Side-chain changes in a nanobody designed against a cyanobacterial response regulator

The chosen site on this Cyanophyceae response regulator is a largely helical surface where aliphatic and aromatic side chains lie among charged ones. A binder has to cover the greasy parts without stranding polar groups away from water. All structures and binding effects described here were computed, and none was measured.

Target sequence: MITVLVIEDNLDFQKVLVTWLYLENFFVLTAENGAVGLQMIRTEQPDMVLCDLHMPILNGMSLLKLIRQEPKIASTFFFIMTAGCEDAAYQEAQRYRVDGWIDKSRIWERIPEIIAGRFR

Starting nanobody: EVQLVESGGGVVQPGGSLRLSCAASGSIASDNTMAWYRQAPGKQRELVALILTTGTSYSADSVKGRFTISRVNAKDTVYLQMNSLRPEDTALYYCYMLEFLRGGLRDYWGQGTLVTVSS

Folding the sequences together gives this model.
Amino acid sequence: MITVLVIEDNLDFQKVLVTWLYLENFFVLTAENGAVGLQMIRTEQPDMVLCDLHMPILNGMSLLKLIRQEPKIASTFFFIMTAGCEDAAYQEAQRYRVDGWIDKSRIWERIPEIIAGRFR
Amino acid sequence: EVQLVESGGGVVQPGGSLRLSCAASGSIASDNTMAWYRQAPGKQRELVALILTTGTSYSADSVKGRFTISRVNAKDTVYLQMNSLRPEDTALYYCYMLEFLRGGLRDYWGQGTLVTVSS
Repeated sequence: MITVLVIEDNLDFQKVLVTWLYLENFFVLTAENGAVGLQMIRTEQPDMVLCDLHMPILNGMSLLKLIRQEPKIASTFFFIMTAGCEDAAYQEAQRYRVDGWIDKSRIWERIPEIIAGRFR
Repeated sequence: EVQLVESGGGVVQPGGSLRLSCAASGSIASDNTMAWYRQAPGKQRELVALILTTGTSYSADSVKGRFTISRVNAKDTVYLQMNSLRPEDTALYYCYMLEFLRGGLRDYWGQGTLVTVSS
């Protein structure tokens, strides 16, 4: 069973994602900010992370950089979700080997594509 | 324990409308998502629409603009208003609930209600 960690501070959007992922037979973990998310990555070692770019406390870019620098979790399969076009943030995420960059308005088509390409 | 009972399915002509209802009963957690799911013969299942207790909702692209999900929290009832129905909407429609509990997630399925769109 694939474990997905959803790191999202908007609780309504988080619940929409959790409902959808649970229906697709994923084991779903949640975090409301990057600091909680980092701790969960360390302890739970999820198979995939879906992380919002803009969050309080520890944002998605900072979290990506931290995990890539920590040997035991550096290979975490990590996707950043965003609501808009952020070319500079995208280029920086690529430097830190982000596994994908997802527009929140297209997440419903992107997640099935990722699953089919990587876990099937 | 939660029980989900769907109603409102039937046979309708293309271009017609139907309204599905799903009533939830039992010990229902206040933090939940209700949803409609469908499966046509020989096809994979498809999430049609979902709605949170806050009113935040999502609809699949295949039904956007034609189907509207709504709920009445006081009655623990979710509705699916289906307009401009097409033959490809023919399916068994299931009500679904996901409860967000302190210890995790818990889901429930209804038995389904059949919608047939045919001339």

Residues were numbered sequentially along each chain, without an antibody numbering scheme. Each step mutated the parent, the best nanobody so far, which was replaced only by a variant predicted to bind better.

Step 1 was p.Leu52Ile in CDR2, where leucine lay against target Asp12, Lys15 and Val16. Predicted binding worsened. Isoleucine touched only Asp12, and binder Leu105 lost target Val18, suggesting that the isomer fitted these surroundings less well.

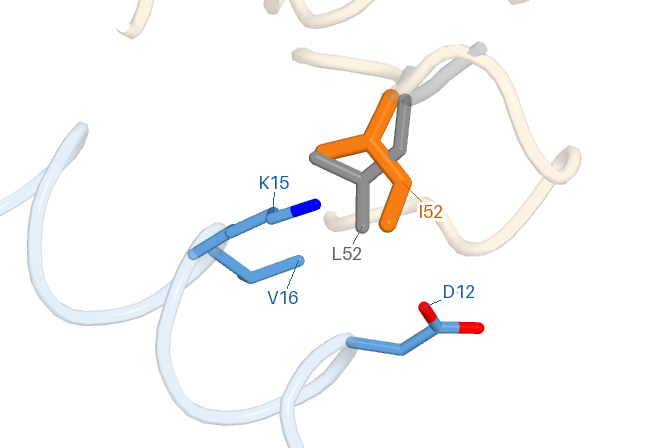
Close-up of p.Leu52Ile with target Asp12, Lys15 and Val16, showing the old side chain in gray, the new one in orange and target residues in blue. In every panel, a dashed line is a polar contact in that particular model; the discussion ignores those that don't recur across predictions.

Step 2, p.Asp107Leu, replaced a CDR3 aspartate resting on target Tyr22. In this binder, the mutation boosted predicted binding, and the variant became the parent. Leucine reached both Tyr22 and Leu23, although binder Trp109 lost Leu23 and binder Leu105 lost Val18. A hydrocarbon probably suited this nonpolar patch better than a carboxylate, which is costly to strip of water.

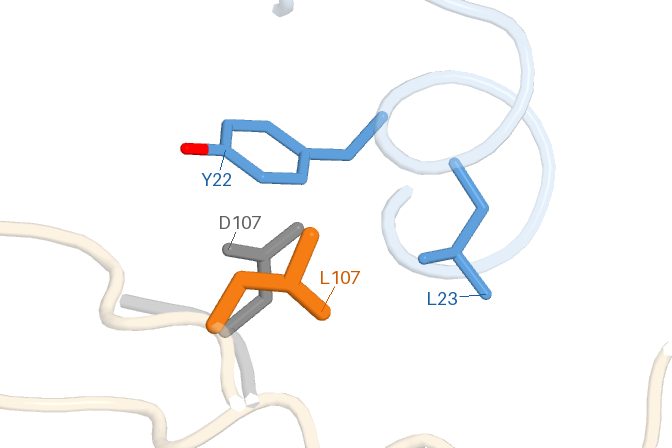
p.Asp107Leu with target Tyr22 and Leu23.

Step 3 combined p.Leu50Ile+p.Leu52Val+p.Thr53Val+p.Arg102Asp. In CDR2, Leu50 touched target Val16 and Thr19, and Leu52 touched Asp12, Lys15 and Val16; the other two had no lasting contact. With these in place, computed binding rose, and all four were carried forward. Ile50 added target Trp20, Val52 gave up Val16, and binder Thr33 gained Lys15. Positions 53 and 102 still made no steady contact. Better packing was plausible, but no mutation could be credited individually.

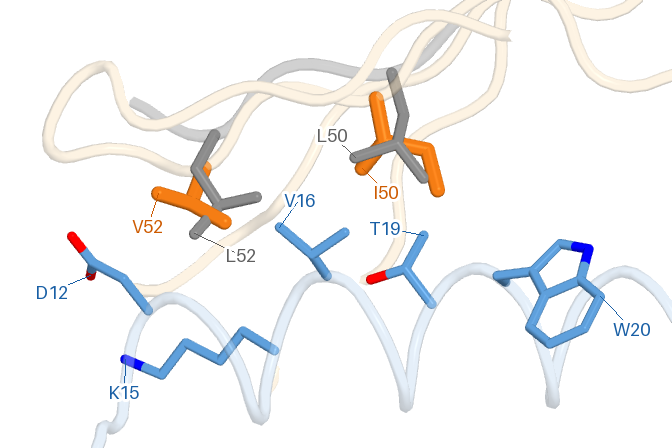
p.Leu50Ile and p.Leu52Val with target Asp12, Lys15, Val16, Thr19 and Trp20.

Step 4, p.Leu98Phe, altered a CDR3 leucine seated on target Thr19 and Tyr22. Relative to the parent, it was predicted to bind far worse. Phenylalanine kept both partners, but binder Ile50 lost Thr19, so the ring may have been too bulky to let the surfaces settle together.

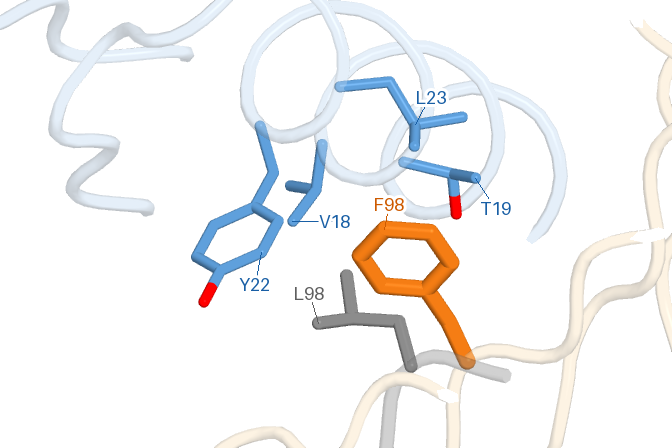
p.Leu98Phe with target Val18, Thr19, Tyr22 and Leu23.

Step 5 was p.Asp31Glu+p.Ile50Val+p.Val52Gly+p.Tyr58Phe. Asp31 in CDR1 formed a salt bridge with target Lys15, Ile50 covered Val16, Thr19 and Trp20, Val52 met Asp12 and Lys15, and Tyr58 met Trp108. Modelled binding worsened sharply. The salt bridge vanished, Val50 traded Trp20 for Trp108, and Gly52 only grazed the target. Phe58 added target Phe13, Val16 and Ile107, and the CDR2 backbone gained hydrogen bonds to Asp12, but these apparently did not compensate.

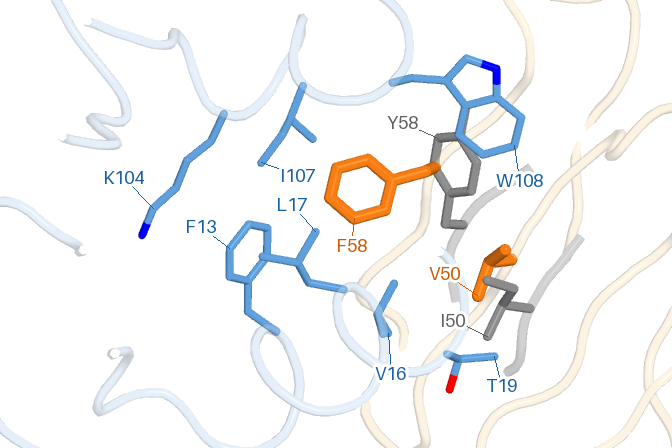
p.Tyr58Phe and p.Ile50Val with target residues including Phe13, Val16, Thr19, Ile107 and Trp108.

Step 6, p.Leu98Tyr, again replaced the leucine on target Thr19 and Tyr22. The mutation greatly reduced predicted binding. Tyrosine retained those contacts, while binder Thr33 lost Lys15. As with phenylalanine, an aromatic ring seemed to fit poorly here.

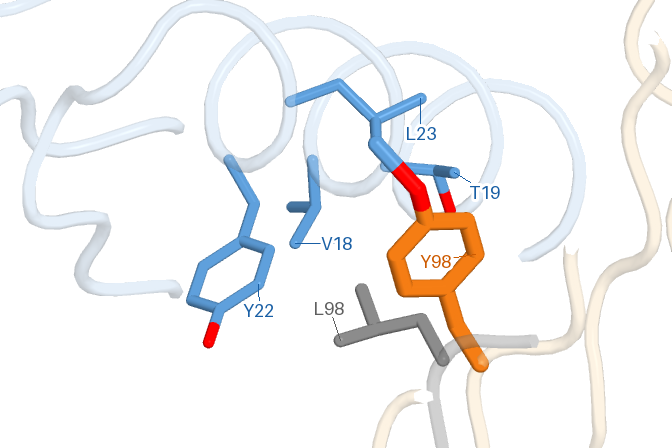
p.Leu98Tyr with target Val18, Thr19, Tyr22 and Leu23.

Step 7 introduced p.Thr33Ser+p.Ile50Met+p.Val52Ile+p.Leu105Ile. Thr33 in CDR1 hydrogen-bonded to target Thr19 and touched Lys15, Ile50 and Val52 packed as before, and Leu105 in CDR3 lay on Tyr22. With this set, computed binding fell steeply. Ser33 kept the hydrogen bond but lost Lys15, the other three kept their partners, and Ile52 and binder Thr56 gained Val16. Such modest changes did not explain the drop.

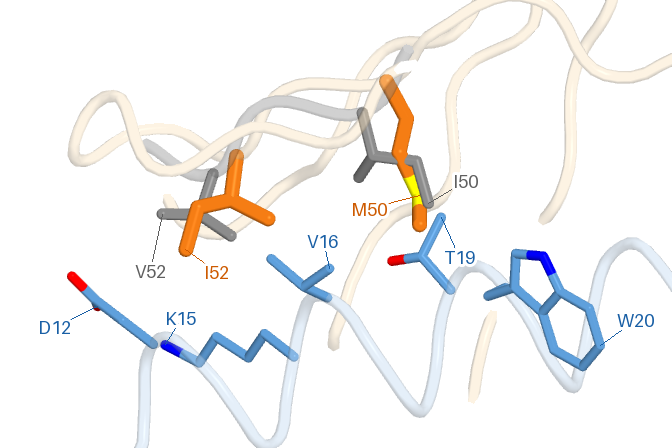
p.Ile50Met and p.Val52Ile with target Asp12, Lys15, Val16, Thr19 and Trp20.

Step 8, p.Thr56Arg, changed a CDR2 threonine that touched and hydrogen-bonded to target Asp12. The variant was expected to bind about as well as the parent, which was retained. Arginine hydrogen-bonded to target Asn10 instead and lay along Asp12 and Phe13, perhaps an even exchange.

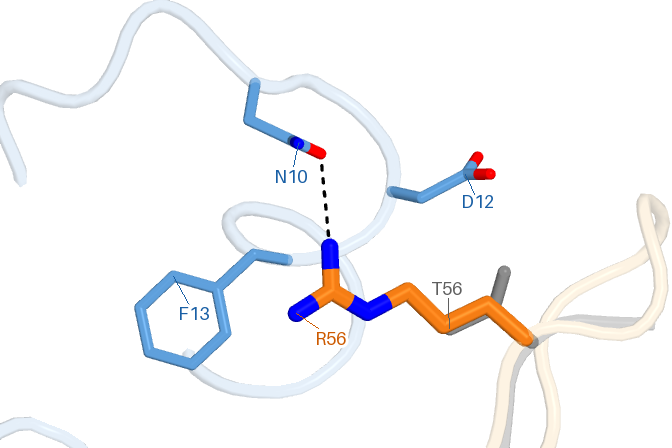
p.Thr56Arg with target Asn10, Asp12 and Phe13.

Step 9, p.Tyr96Leu, replaced the tyrosine at the base of CDR3 that packed against target Leu23. Predicted binding worsened severely. The complex could not be modelled reliably, so no contacts could be assigned, but the tyrosine may have been needed to seat the binder.

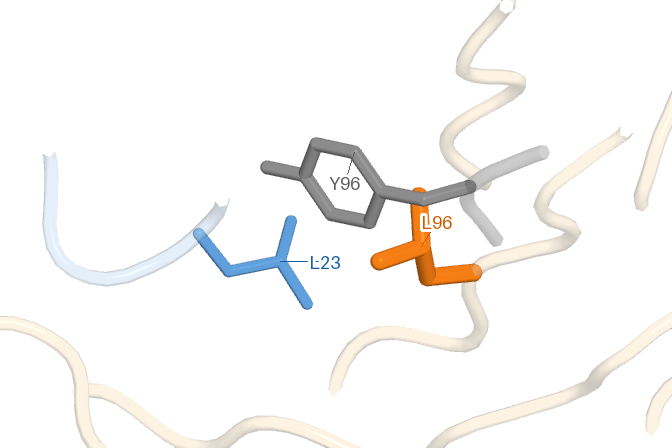
p.Tyr96Leu with target Leu23.

Step 10 was p.Thr33Ile+p.Val52Leu+p.Leu105Arg+p.Leu107Asn. Thr33 engaged target Lys15 and Thr19, Val52 met Asp12 and Lys15, and both leucines touched Tyr22, with Leu107 also on Leu23. Together, the mutations strongly reduced modelled binding. No dependable arrangement emerged. Removing the Thr33 hydroxyl and placing polar groups beside Tyr22 were possible, unseparated causes.

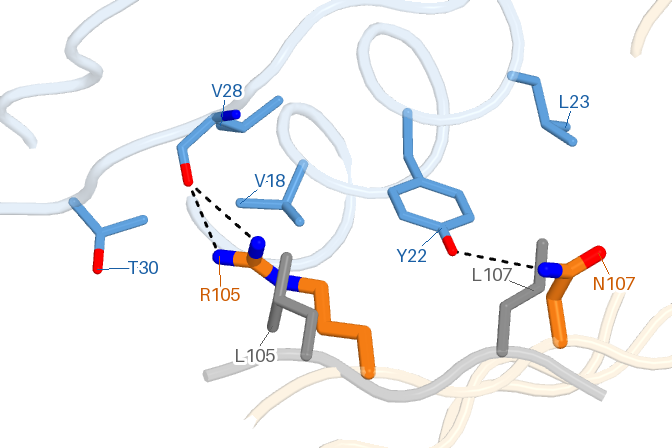
p.Leu105Arg and p.Leu107Asn with target residues including Val18, Tyr22 and Leu23.

Step 11 combined p.Thr54His+p.Tyr58Met+p.Leu98Phe+p.Phe100Glu. Thr54 hydrogen-bonded to target Asp12, Tyr58 touched Trp108, Leu98 sat on Thr19 and Tyr22, and Phe100 covered Lys15 and Val18. With these in place, predicted binding fell a long way. His54 and Phe98 kept their partners and Met58 added Phe13 and Val16, but Glu100 disengaged and binder Thr33 lost its hydrogen bond to Thr19. Since p.Leu98Phe had been damaging alone, the effects of the others remained uncertain.

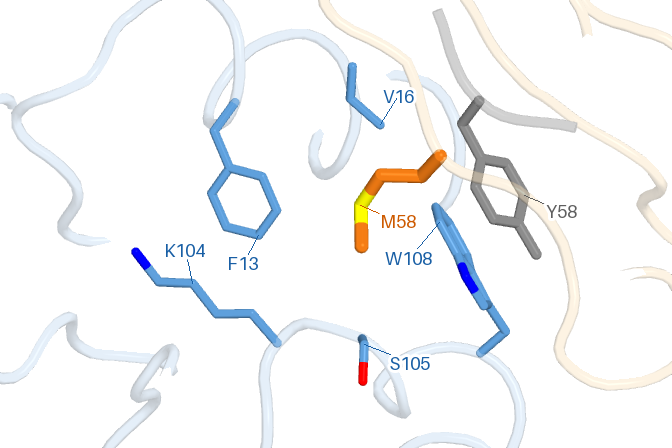
p.Tyr58Met with target residues including Phe13, Val16 and Trp108.

Step 12, p.Tyr96Met, revisited the tyrosine against target Leu23. Relative to the parent, it was computed to bind much worse. Methionine only brushed Thr19 and Leu23, the binder shifted, and framework Tyr37 lost a hydrogen bond to target Glu24. Together with the leucine result, this suggested that hydrophobicity alone could not replace the broad, rigid tyrosine.

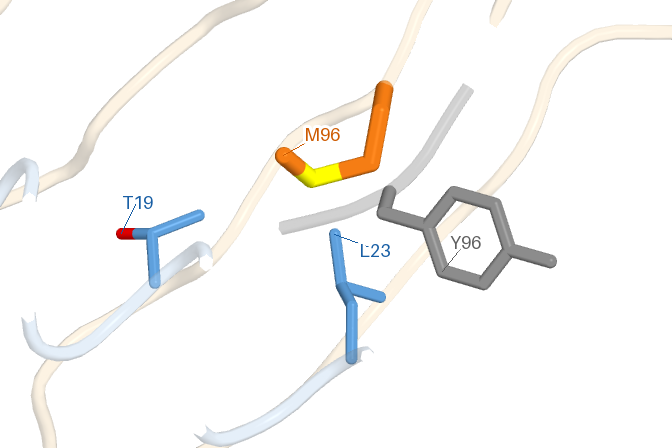
p.Tyr96Met with target Thr19 and Leu23.

Step 13, p.Ile50Glu, replaced the isoleucine spanning target Val16, Thr19 and Trp20. Predicted binding worsened markedly. Glutamate lost Trp20, and contacts elsewhere were reshuffled, with binder Leu107 leaving Leu23. An unpaired charge in this mostly nonpolar patch was the likely cost.

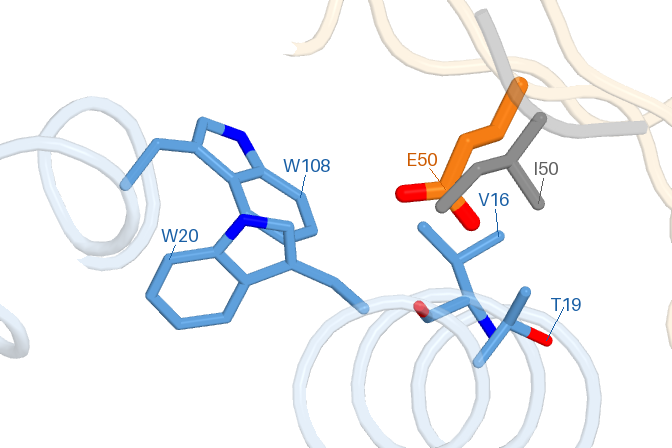
p.Ile50Glu with target Val16, Thr19, Trp20 and Trp108.

Step 14 was p.Ile50Leu+p.Val52Thr+p.Gly104Arg+p.Leu107Asp. Ile50 lay on target Val16, Thr19 and Trp20, Val52 on Asp12 and Lys15, and Leu107 on Tyr22 and Leu23; Gly104 had no steady partner. The combination greatly reduced computed binding. Leu50 lost Trp20, Thr52 made only glancing contact, Arg104 stayed free, and Asp107 lost Leu23. Framework Tyr37 and Arg45 lost hydrogen bonds to target Glu24 and the Leu23 backbone, respectively. Undoing the gain of step 2 probably contributed.

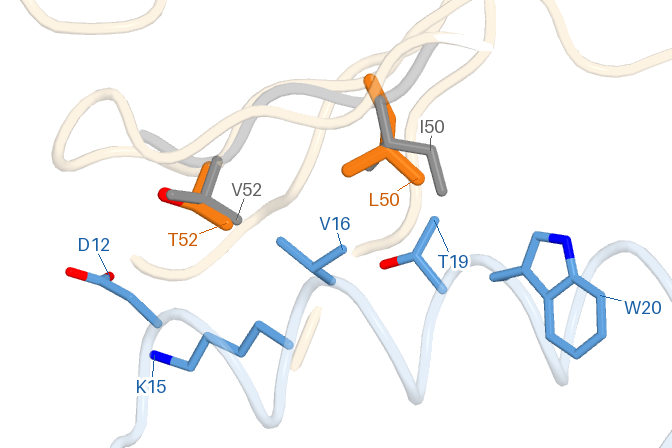
p.Ile50Leu and p.Val52Thr with target Asp12, Lys15, Val16, Thr19 and Trp20.

Step 15, p.Ile50His, again changed the residue over target Val16, Thr19 and Trp20. With histidine in place, modelled binding fell sharply. The ring kept all these partners and hydrogen-bonded to the Val16 backbone, while binder Thr33 lost Lys15. The contacts alone did not explain this, although burying a polar group may have been costly, as with glutamate.

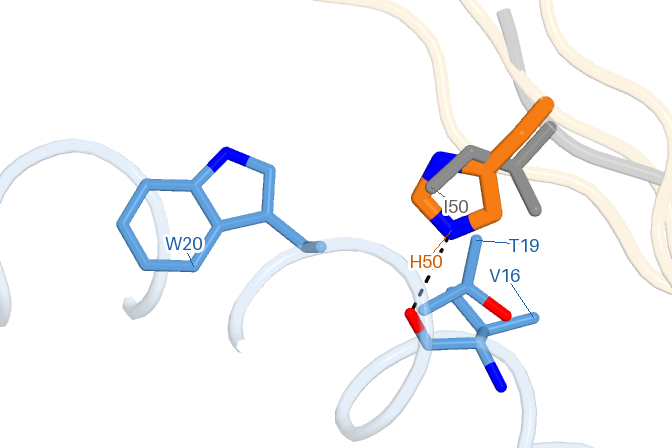
p.Ile50His with target Val16, Thr19 and Trp20.

Step 16 introduced p.Thr33Val+p.Ile50Leu+p.Val52Leu+p.Leu105Ile. Thr33 hydrogen-bonded to target Thr19, Ile50 covered Val16, Thr19 and Trp20, Val52 met Asp12 and Lys15, and Leu105 touched Tyr22. The variant was predicted to bind far worse than the parent. Val33 still packed but could not make the hydrogen bond, Leu50 retained only Val16, Leu52 added Val16, and Ile105 stayed on Tyr22. The weakened hold on Thr19 was a plausible cause.

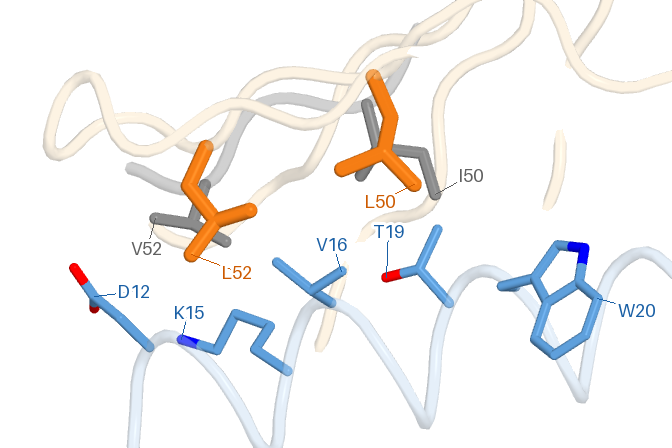
p.Val52Leu and p.Ile50Leu with target Asp12, Lys15, Val16, Thr19 and Trp20.

Step 17, p.Leu105Gly, removed a side chain resting on target Tyr22. Predicted binding roughly held, and the parent was kept. The glycine backbone hydrogen-bonded to Tyr22, while binder Leu107 lost that residue. Either the leucine mattered little or the new bond offset the lost packing.

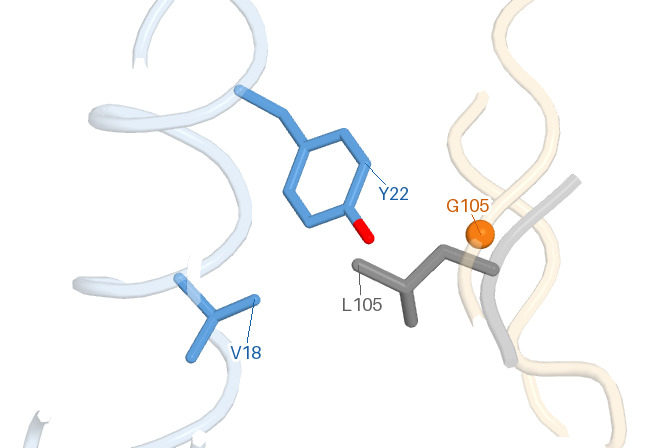
p.Leu105Gly with target Val18 and Tyr22.

Step 18 combined p.Thr56Met+p.Tyr58His+p.Leu98Val+p.Leu107Gln. Thr56 hydrogen-bonded to target Asp12, Tyr58 touched Trp108, Leu98 met Thr19 and Tyr22, and Leu107 met Tyr22 and Leu23. These mutations strongly reduced computed binding. Met56 lost the hydrogen bond but gained Phe13, His58 added Val16, Val98 lost Tyr22, and Gln107 lost Leu23. Thinner CDR3 packing may have contributed, though no mutation was isolated.

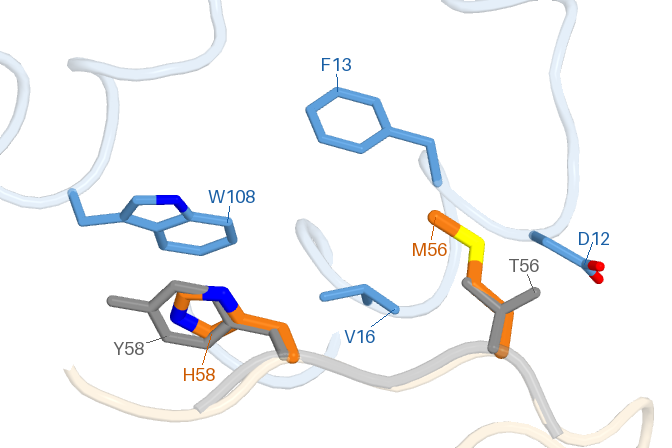
p.Tyr58His and p.Thr56Met with target Asp12, Phe13, Val16 and Trp108.

The best design overall came from step 3 and carried p.Leu50Ile+p.Leu52Val+p.Thr53Val+p.Arg102Asp+p.Asp107Leu. Its interface was modelled with confidence, and it was predicted to bind better than the starting nanobody.

Final sequence: EVQLVESGGGVVQPGGSLRLSCAASGSIASDNTMAWYRQAPGKQRELVAIIVVTGTSYSADSVKGRFTISRVNAKDTVYLQMNSLRPEDTALYYCYMLEFLDGGLRLYWGQGTLVTVSS

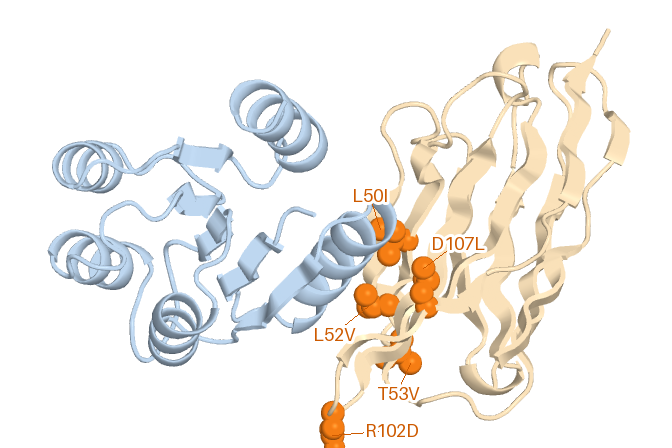
The whole final complex, with the target in pale blue, the binder in pale orange and side chains that differ from the start as orange spheres.

The predictions favored closely fitted nonpolar side chains along the target helix from Val16 to Leu23. Single mutations gave the clearest evidence: binder Tyr96 against target Leu23, Leu98 on Thr19 and Tyr22, Leu107 across Tyr22 and Leu23, and Ile50 over Val16, Thr19 and Trp20. Aliphatic replacements at 96, aromatic rings at 98, aspartate at 107 and polar or charged groups at 50 were disfavored, sometimes despite preserved contacts.

Around this core, the favored design paired binder Asp31 with target Lys15, Thr33 with Thr19, and Thr54 and Thr56 with Asp12, while Val52 and Phe100 packed against Lys15 and Tyr58 against Trp108. Apart from Thr56, these residues were replaced only in combinations, so keeping them was a more tentative preference. Binder positions 56 and 105 appeared the most forgiving, accepting arginine and glycine, respectively, with little predicted change in binding.